# Reading a Charged and Greasy Helical Surface: A Minibinder on the 3-Isopropylmalate Dehydratase Small Subunit

The surface covered here is built mostly from target helices, with a short loop at one edge. Part of it is charged and polar, rich in arginine, lysine, asparagine and histidine; beside that lies a greasy strip of leucine, isoleucine and phenylalanine. It belongs to the small subunit of 3-isopropylmalate dehydratase from the Terrabacteria group, an enzyme of leucine biosynthesis. The structures and the binding outcomes below are all computed by a model, and none has been measured.

Target sequence: MQKTIIGQVIVLGDNIDTDQIYPGRYLELVDPKEIGRHCLAGVDPEIAPNFKPGGIVVAGKNFGCGSSREHAAIALINMGASLVIAESFARIFFRNAINLGLPLVICQGISQKVKAGQTLEVDLDQGTVKIQETGEVLACERLGEHAAKILAAGGIKPLFRAQLGIKE

Starting minibinder, 78 residues: MKEALERLMESMDRQINSNFSDDIKDAAHDAFDSALDLVLNPDISDEEKEKRIELHAKANEKYPSVEQLKIVIEMLKQ

Folding the sequences together gives this model.
Amino acid sequence: MQKTIIGQVIVLGDNIDTDQIYPGRYLELVDPKEIGRHCLAGVDPEIAPNFKPGGIVVAGKNFGCGSSREHAAIALINMGASLVIAESFARIFFRNAINLGLPLVICQGISQKVKAGQTLEVDLDQGTVKIQETGEVLACERLGEHAAKILAAGGIKPLFRAQLGIKE
Amino acid sequence: MKEALERLMESMDRQINSNFSDDIKDAAHDAFDSALDLVLNPDISDEEKEKRIELHAKANEKYPSVEQLKIVIEMLKQ
């Protein structure tokens, strides 16, 4: 897992649900590129085509509410998101994303502090977010022990495989 | 052990991507966290780890309940 994540930001609102993140009409797609192209299509279909790989998604409260399927997290990964920062996450979405290896950070007030197009430097170990353009540093929640281990391995399945010496 | 772990991971995919209630999915995540703790525990033999993982996979071949998943969690901790 990266010590520091650096990326350009898009900013979303509150209550971005899983159908907005990955609309149900795309659930049969299997190609990662096609899945990624439809990420956030329920919010704005222009987001994914213009999203810079390695970018950071910033959202408000309750990101990932609604359906608890993994597809929302998979779509974010395939769009190229390096991290999602939100004021809060729906519990099952949070657990799915961590298990798939997508870093998440909980940060109070983040959606009011950051503007689209800014560059953030995020230290997952320290739980800090620096806005490069202003120099402001925000303190955010640190990851729990399980989440940190899972993310360091790239997901829960890679972690299981590594612990038992399974090589594919 | 490889086959037991593959069955566990397939069970995870089925439960998480199902139409099960959020309570069942949350309990399923708790069970997978307990399985992770088991796998990472250096004081338990690989043979015992394999036995418990196999029991977890078998218990989840069908539609689980919150109560069944709580029982699985306790079995994994022993």
């Amino acid at each position: 897992m990266q010590k520091t994540i650096i990326g350009q930001v898009i900013v979303l609102g509150d209550n971005i649900d899983t159908d907005q993140i990955y609309p149900g009409r795309y659930l049969e797609l299997v190609d990662p590129k096609e899945i990624g192209r439809h990420c956030l299509a329920g919010v704005d279909p222009e987001i994914a085509p213009n999203f810079k790989p390695g970018g950071i998604v910033v959202a408000g409260k309750n990101f990932g509410c609604g359906s608890s399927r993994e597809h929302a997290a998979i779509a974010l990964i395939n769009m190229g998101a390096s991290l999602v920062i939100a004021e809060s996450f729906a519990r099952i979405f949070f657990r799915n994303a961590i298990n798939l290896g997508l870093p998440l950070v909980i940060c109070q007030g983040i959606s009011q502090k950051v503007k689209a197009g800014q560059t953030l430097e995020v230290d997952l170990d320290q739980g800090t977010v620096k806005i490069q353009e202003t120099g402001e540093v925000l303190a955010c929640e640190r990851l729990g022990e399980h989440a940190a281990k899972i993310l360091a391995a790239g997901g829960i399945k890679p972690l299981f495989r590594a612990q038992l010496g399974i090589k594919e | 052990m490889k086959e037991a772990l593959e069955r566990l991971m397939e069970s995870m995919d089925r439960q998480i991507n199902s139409n099960f209630s959020d309570d069942i999915k949350d309990a399923a995540h708790d069970a997978f966290d307990s399985a992770l703790d088991l796998v990472l525990n250096p004081d338990i033999s690989d043979e015992e780890k394999e036995k418990r993982i196999e029991l977890h996979a078998k218990a989840n071949e069908k539609y689980p309940s919150v109560e069944q998943l709580k029982i699985v969690i306790e079995m994994l901790k022993q």

Two binder helices do the modelled work. Helix 1 lays Leu5, Leu8, Met9 and Met12 along the target's Phe160 and neighboring residues, then reaches Glu70 through Ile16 and Asn17. Helix 2 starts near the target's Ser68, sets Asp26, Asp30 and Asp33 around Arg95, and ends with Leu36, Val39 and Leu40 against the greasy strip. Each candidate below is compared with the incumbent, the best design so far.

## Where helix 2 meets Arg95 and His146

In terms of binding, D33T is predicted to be neither a gain nor a loss relative to the incumbent, which stays. Asp33 forms a salt bridge with the target's Arg95 and packs against His146. Thr33 keeps only the His146 packing. Threonine has no charge to offer Arg95, but Asp26 and Asp30 still do, which may be why the loss costs little.

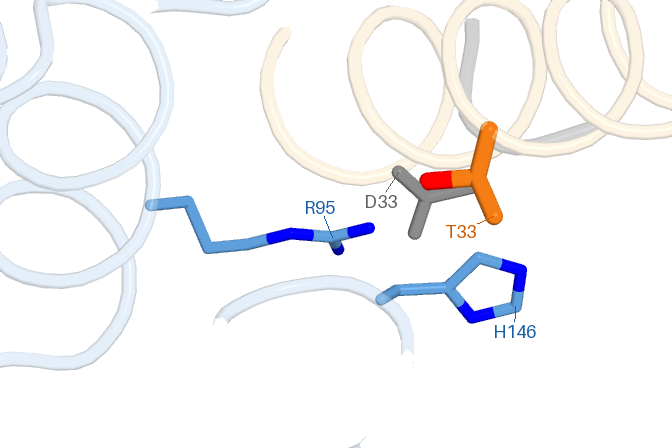
D33T beside target residues Arg95 and His146, with the old side chain in gray, the new one in orange and the target in blue. Each close-up shows one of several predicted models, with close polar atoms joined by dashes; the text counts only contacts that most of the models share.

## Helix 1, from Glu70 to Phe160

D13N yields a binder that, by prediction, grips the target less firmly than the incumbent, so it is dropped. Asp13 sits between two opposite influences: a salt bridge with the target's Lys157, and the like charge of Glu70 nearby. The model cannot place Asn13 with confidence. Neutral asparagine cannot form the salt bridge, and that loss probably outweighs any relief from Glu70.

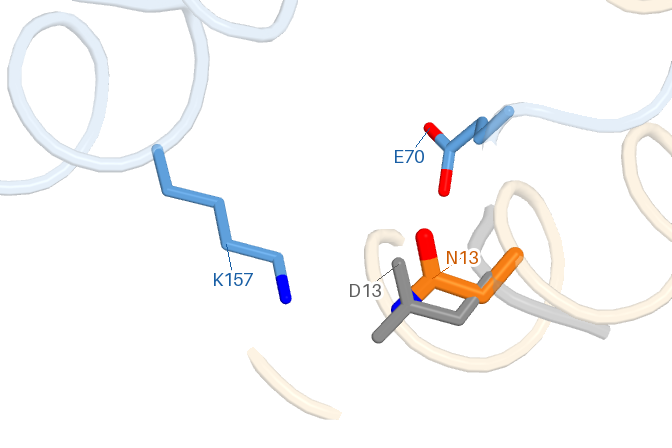
D13N near target residues Glu70 and Lys157.

Per the model, the paired edit I16L/L36I probably does not alter affinity for the target, and the incumbent remains. Leu16 packs on the target's Glu70 just as Ile16 does. On helix 2, Ile36 keeps the contacts of Leu36 with Ile150, Leu159 and Phe160 and adds His146 and Ile156. Both edits swap one greasy side chain for another of the same size, which fits the flat result, though either could be masking the other.

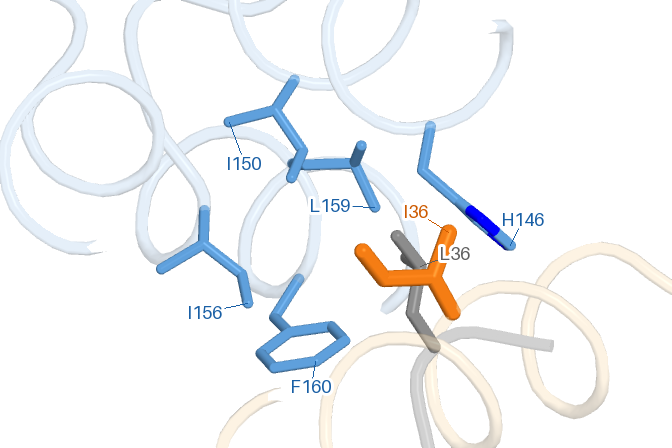
L36I, one of the two paired edits, among target residues His146, Ile150, Ile156, Leu159 and Phe160.

In terms of binding, L8G is predicted to be a large step backward from the incumbent, and it is not kept. Leu8 rests on the target's Phe160 from the middle of helix 1. Gly8 has no side chain to put there, and the model finds no confident placement for it. Losing greasy surface opposite an aromatic ring is the likely cost.

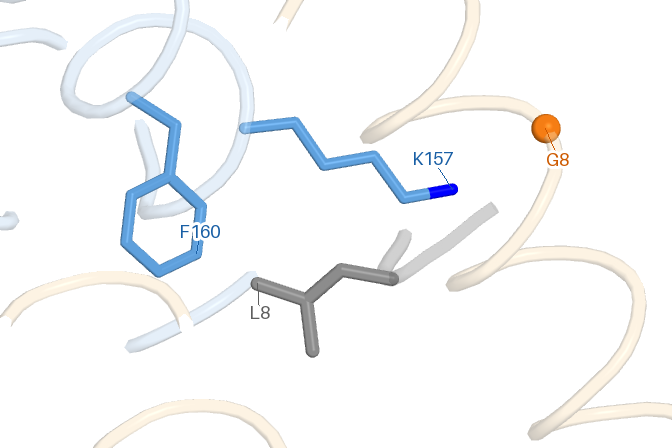
L8G near target residues Lys157 and Phe160, with the variant laid onto the earlier design's pose.

## The polar patch around Arg95 and Asn96

D33E yields a binder that is predicted to grip the target more firmly than the incumbent, and it becomes the new incumbent. Glu33 keeps the salt bridge with the target's Arg95 and the packing on His146, and adds a hydrogen bond to His146. Glutamate carries the same charge as aspartate on a longer side chain, so it may serve both residues at once.

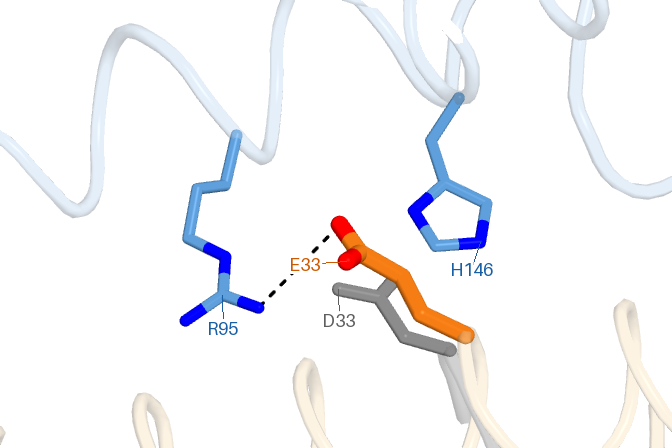
D33E between target residues Arg95 and His146.

Per the model, H29F probably boosts affinity for the target by a large margin, and it is carried forward. His29 packs on the target's Arg95 and hydrogen-bonds to Asn96 and Asn99. Phe29 gives up those hydrogen bonds and instead packs across Ile92, Arg95, Asn96 and Asn99. The broad contact of a greasy aromatic ring appears to be worth more here than the polar links.

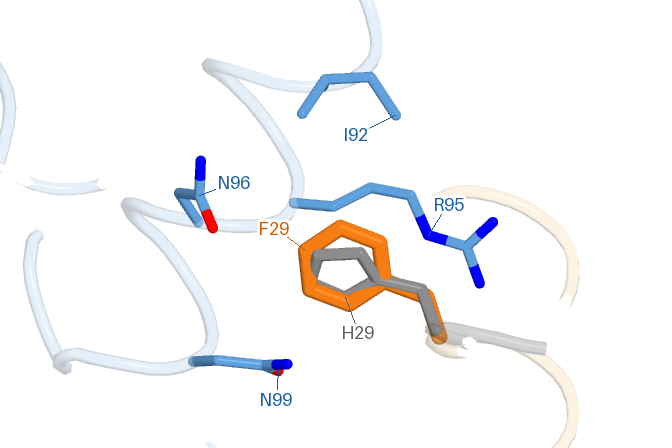
H29F over target residues Ile92, Arg95, Asn96 and Asn99.

## The far end of helix 2, and Lys157 again

In terms of binding, L40F is predicted to be neither a gain nor a loss relative to the incumbent, which is retained. Leu40 packs on the target's Gln163; Phe40 does too, and also touches Leu159. The extra contact brings no predicted benefit, and the contacts do not show why.

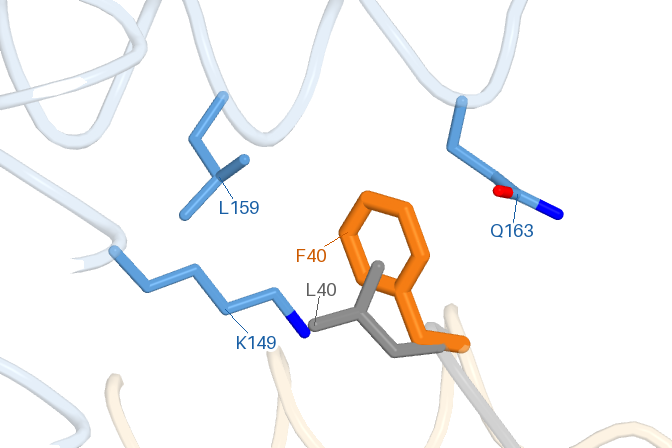
L40F near target residues Lys149, Leu159 and Gln163.

D13E yields a binder that is predicted to grip the target far less firmly than the incumbent, so it goes no further. Glu13 keeps the salt bridge with the target's Lys157 and even packs on it. Elsewhere, the binder's Ala35 loses its contact with Phe160. With the charge preserved, the longer side chain may simply fit this spot poorly, but the contacts account for little of so large a drop.

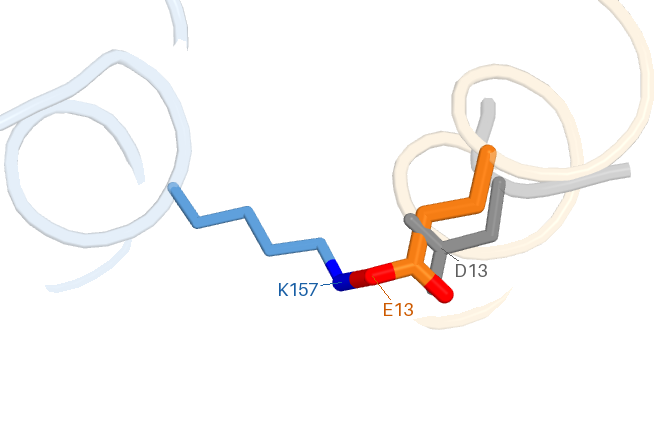
D13E facing target residue Lys157.

## The arginine pair and the greasy strip

Per the model, D26Y probably lowers affinity for the target severely, and the incumbent stands. Asp26 forms salt bridges with the target's Arg91 and Arg95, and its backbone hydrogen-bonds to Arg95. Tyr26 still packs on Arg91 and Ile92, but all of those polar links are gone, and Phe29 loses its contacts with Asn96 and Asn99. An uncharged ring cannot replace a negative charge between two arginines, which likely explains much of the loss.

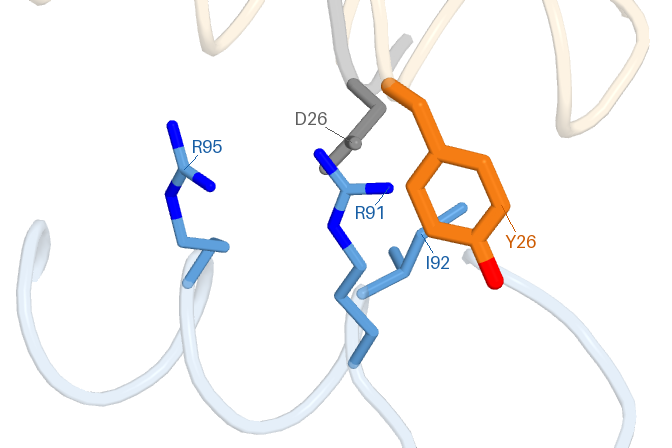
D26Y beside target residues Arg91, Ile92 and Arg95.

In terms of binding, L36V/A59L is predicted to be an improvement over the incumbent, and both edits are carried forward. Val36 holds on to the target's Leu159 and Phe160 and adds Ile156, so the site stays greasy with a smaller side chain. Position 59, on helix 3, has no steady target contact before or after. Leu8 regains Phe160, while Leu40 trades Gln163 for Leu159. Neither edit is tested alone, so the gain cannot be assigned to one of them.

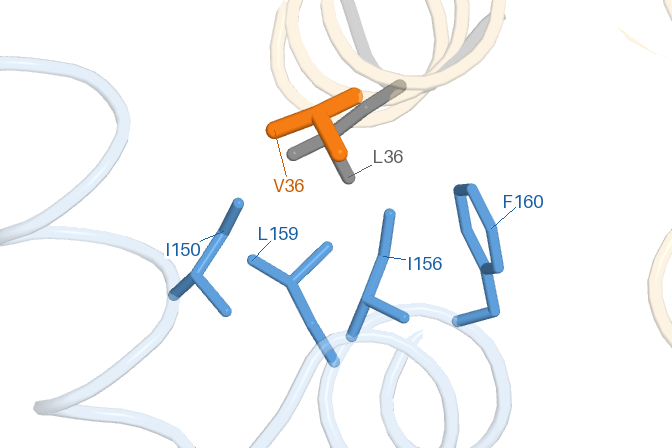
L36V, one of the two paired edits, with target residues Ile150, Ile156, Leu159 and Phe160.

## The Glu70 and Ser68 edge

I16Q yields a binder that, by prediction, grips the target less firmly than the incumbent, and it is set aside. Ile16 packs on the target's Glu70. Gln16 makes only faint contact with Ser68, Arg69, Glu70 and Asn96, and Leu40 loses Leu159. Polar glutamine offers less greasy surface than isoleucine, a plausible reason given that leucine was tolerated here.

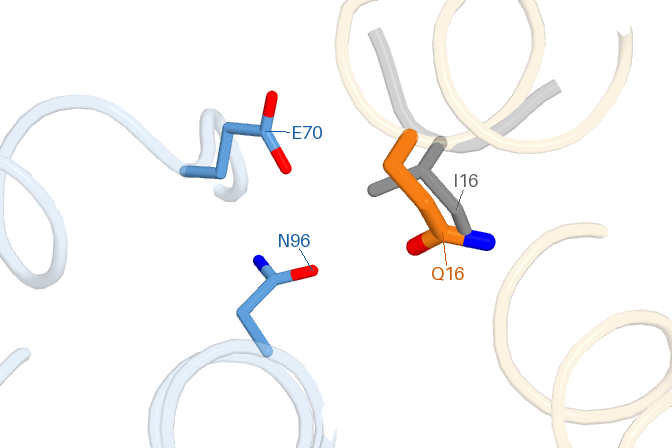
I16Q near target residues Glu70 and Asn96.

Per the model, K25R probably lowers affinity for the target, so the incumbent keeps its lysine. Lys25 hydrogen-bonds to the target's Ser68, whereas Arg25 only packs against it. Asn19 also loses a hydrogen bond to Arg69, and Asp22 loses its packing on Ile92. The positive charge is unchanged, so the lost polar contacts are the likelier cause.

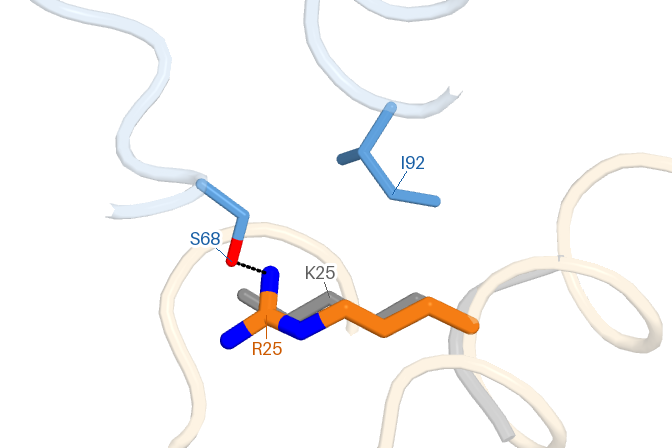
K25R near target residues Ser68 and Ile92.

## Across helix 2, with a return to its partner

In terms of binding, D26Q/F29E is predicted to be a large step backward from the incumbent, and neither edit is kept. Asp26 supplies the salt bridges to the target's Arg91 and Arg95; Phe29 covers Ile92, Arg95, Asn96 and Asn99. Neither Gln26 nor Glu29 is placed with confidence. The pair removes a charge and a greasy ring together, and their separate costs cannot be told apart.

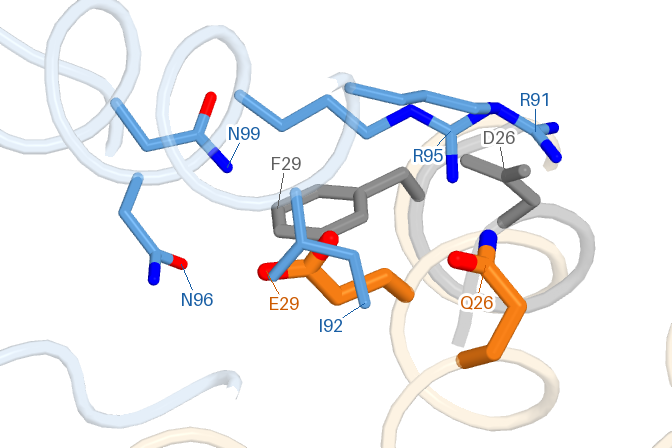
D26Q/F29E among target residues Arg91, Ile92, Arg95, Asn96 and Asn99.

D37P yields a binder that is predicted to grip the target far less firmly than the incumbent, which remains in place. Asp37 hydrogen-bonds to the target's His146 and packs on it; Pro37 scarcely reaches it. Glu33 gains a hydrogen bond to Asn99, and Val36 and Leu40 pick up contacts, but Ile16 loses Glu70. Proline tends to disrupt a helix, which may be the larger problem.

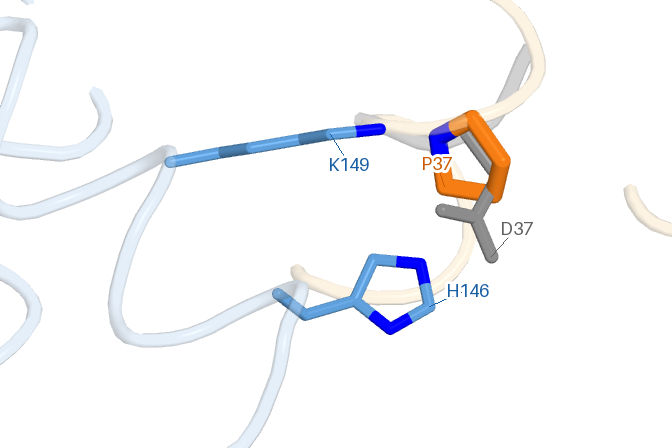
D37P near target residues His146 and Lys149.

Per the model, K2E/S65D probably lowers affinity for the target, and the incumbent is unchanged. Glu2 packs on the target's Leu164 as Lys2 does, and position 65 has no steady contact either way. Around Glu70, Gln15 gains a hydrogen bond while Asn17 loses one. These mixed shifts do not explain the result, nor do they show which edit matters.

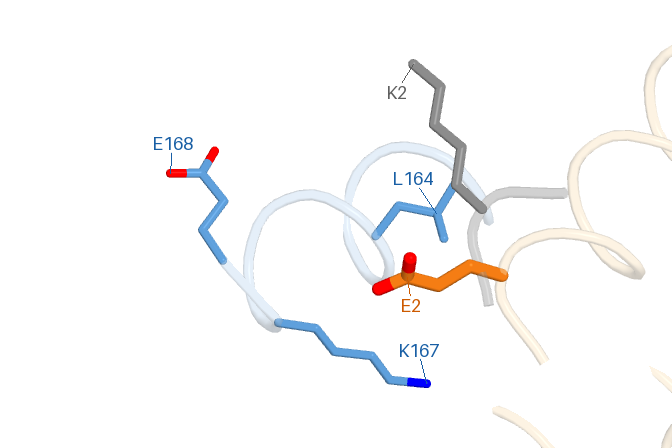
K2E, one of the two paired edits, near target residues Leu164, Lys167 and Glu168.

In terms of binding, D13E, now tried on the updated incumbent, is again predicted to be a step backward, and Asp13 stays. The salt bridge with the target's Lys157 survives once more. Charge alone therefore seems insufficient at this position, and the added length is a reasonable suspect.

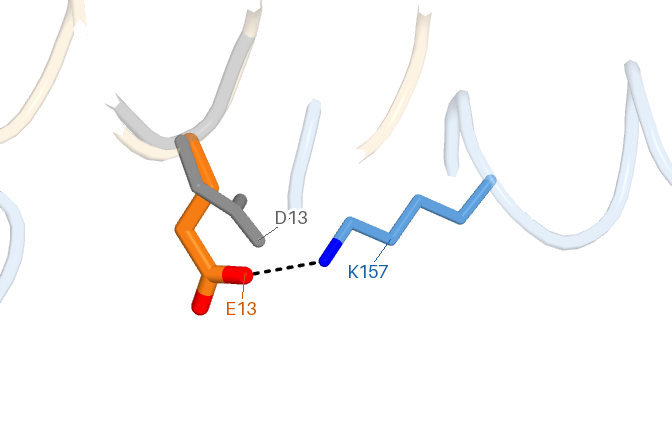
D13E on the updated design, facing target residue Lys157.

D30E yields a binder that, by prediction, grips the target less firmly than the incumbent, so Asp30 is retained. Asp30 forms a salt bridge with the target's Arg95. Glu30 makes no steady contact, and Phe29 loses Asn99. The charge is the same, so the longer side chain appears to suit this position less well.

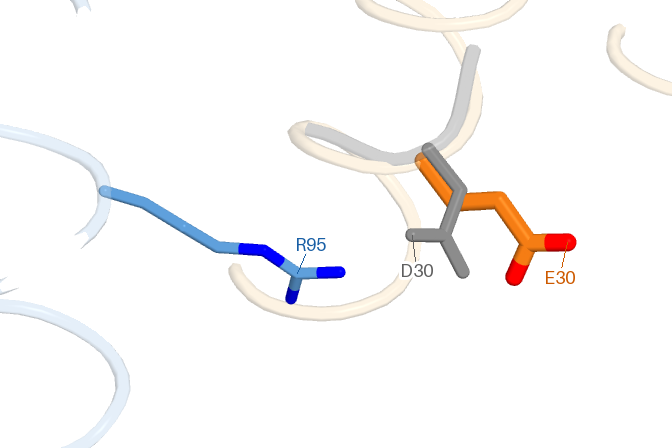
D30E beside target residue Arg95.

## The finished interface

The overall best design carries H29F, D33E, L36V and A59L, and is predicted to bind far more strongly than the starting one.

Final sequence: MKEALERLMESMDRQINSNFSDDIKDAAFDAFESAVDLVLNPDISDEEKEKRIELHAKLNEKYPSVEQLKIVIEMLKQ

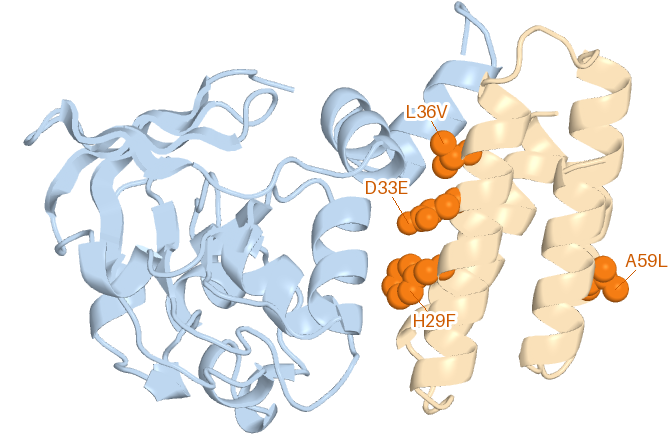
The whole final complex, with the target in pale blue, the binder in pale orange and the side chains that differ from the start as orange spheres.

## What this target wants from a binder

The predictions favor negative charge around the target's arginines, with the length set position by position: aspartate at 26 and 30, glutamate at 33. Threonine at 33 matched aspartate, so charge there looks helpful rather than essential. At 13, opposite Lys157, they favor aspartate over both asparagine and glutamate.

Between these charges, position 29 favors a broad aromatic side chain over Ile92, Arg95, Asn96 and Asn99. Glutamate there looks unpromising, though it was tried only alongside a change at 26.

Along Phe160 and Leu159, greasy side chains are favored. Leucine at 8 should not be cut back to glycine, 40 accepts leucine or phenylalanine, and 36 tolerates several greasy shapes; valine's advantage there remains tied to the edit at 59. Position 16 likewise favors isoleucine or leucine over glutamine.

At the edges, the predictions favor lysine at 25 near Ser68 and aspartate at 37 near His146. What they advise against is proline within helix 2, uncharged residues at 26, and the assumption that matching charge is enough when side-chain length changes.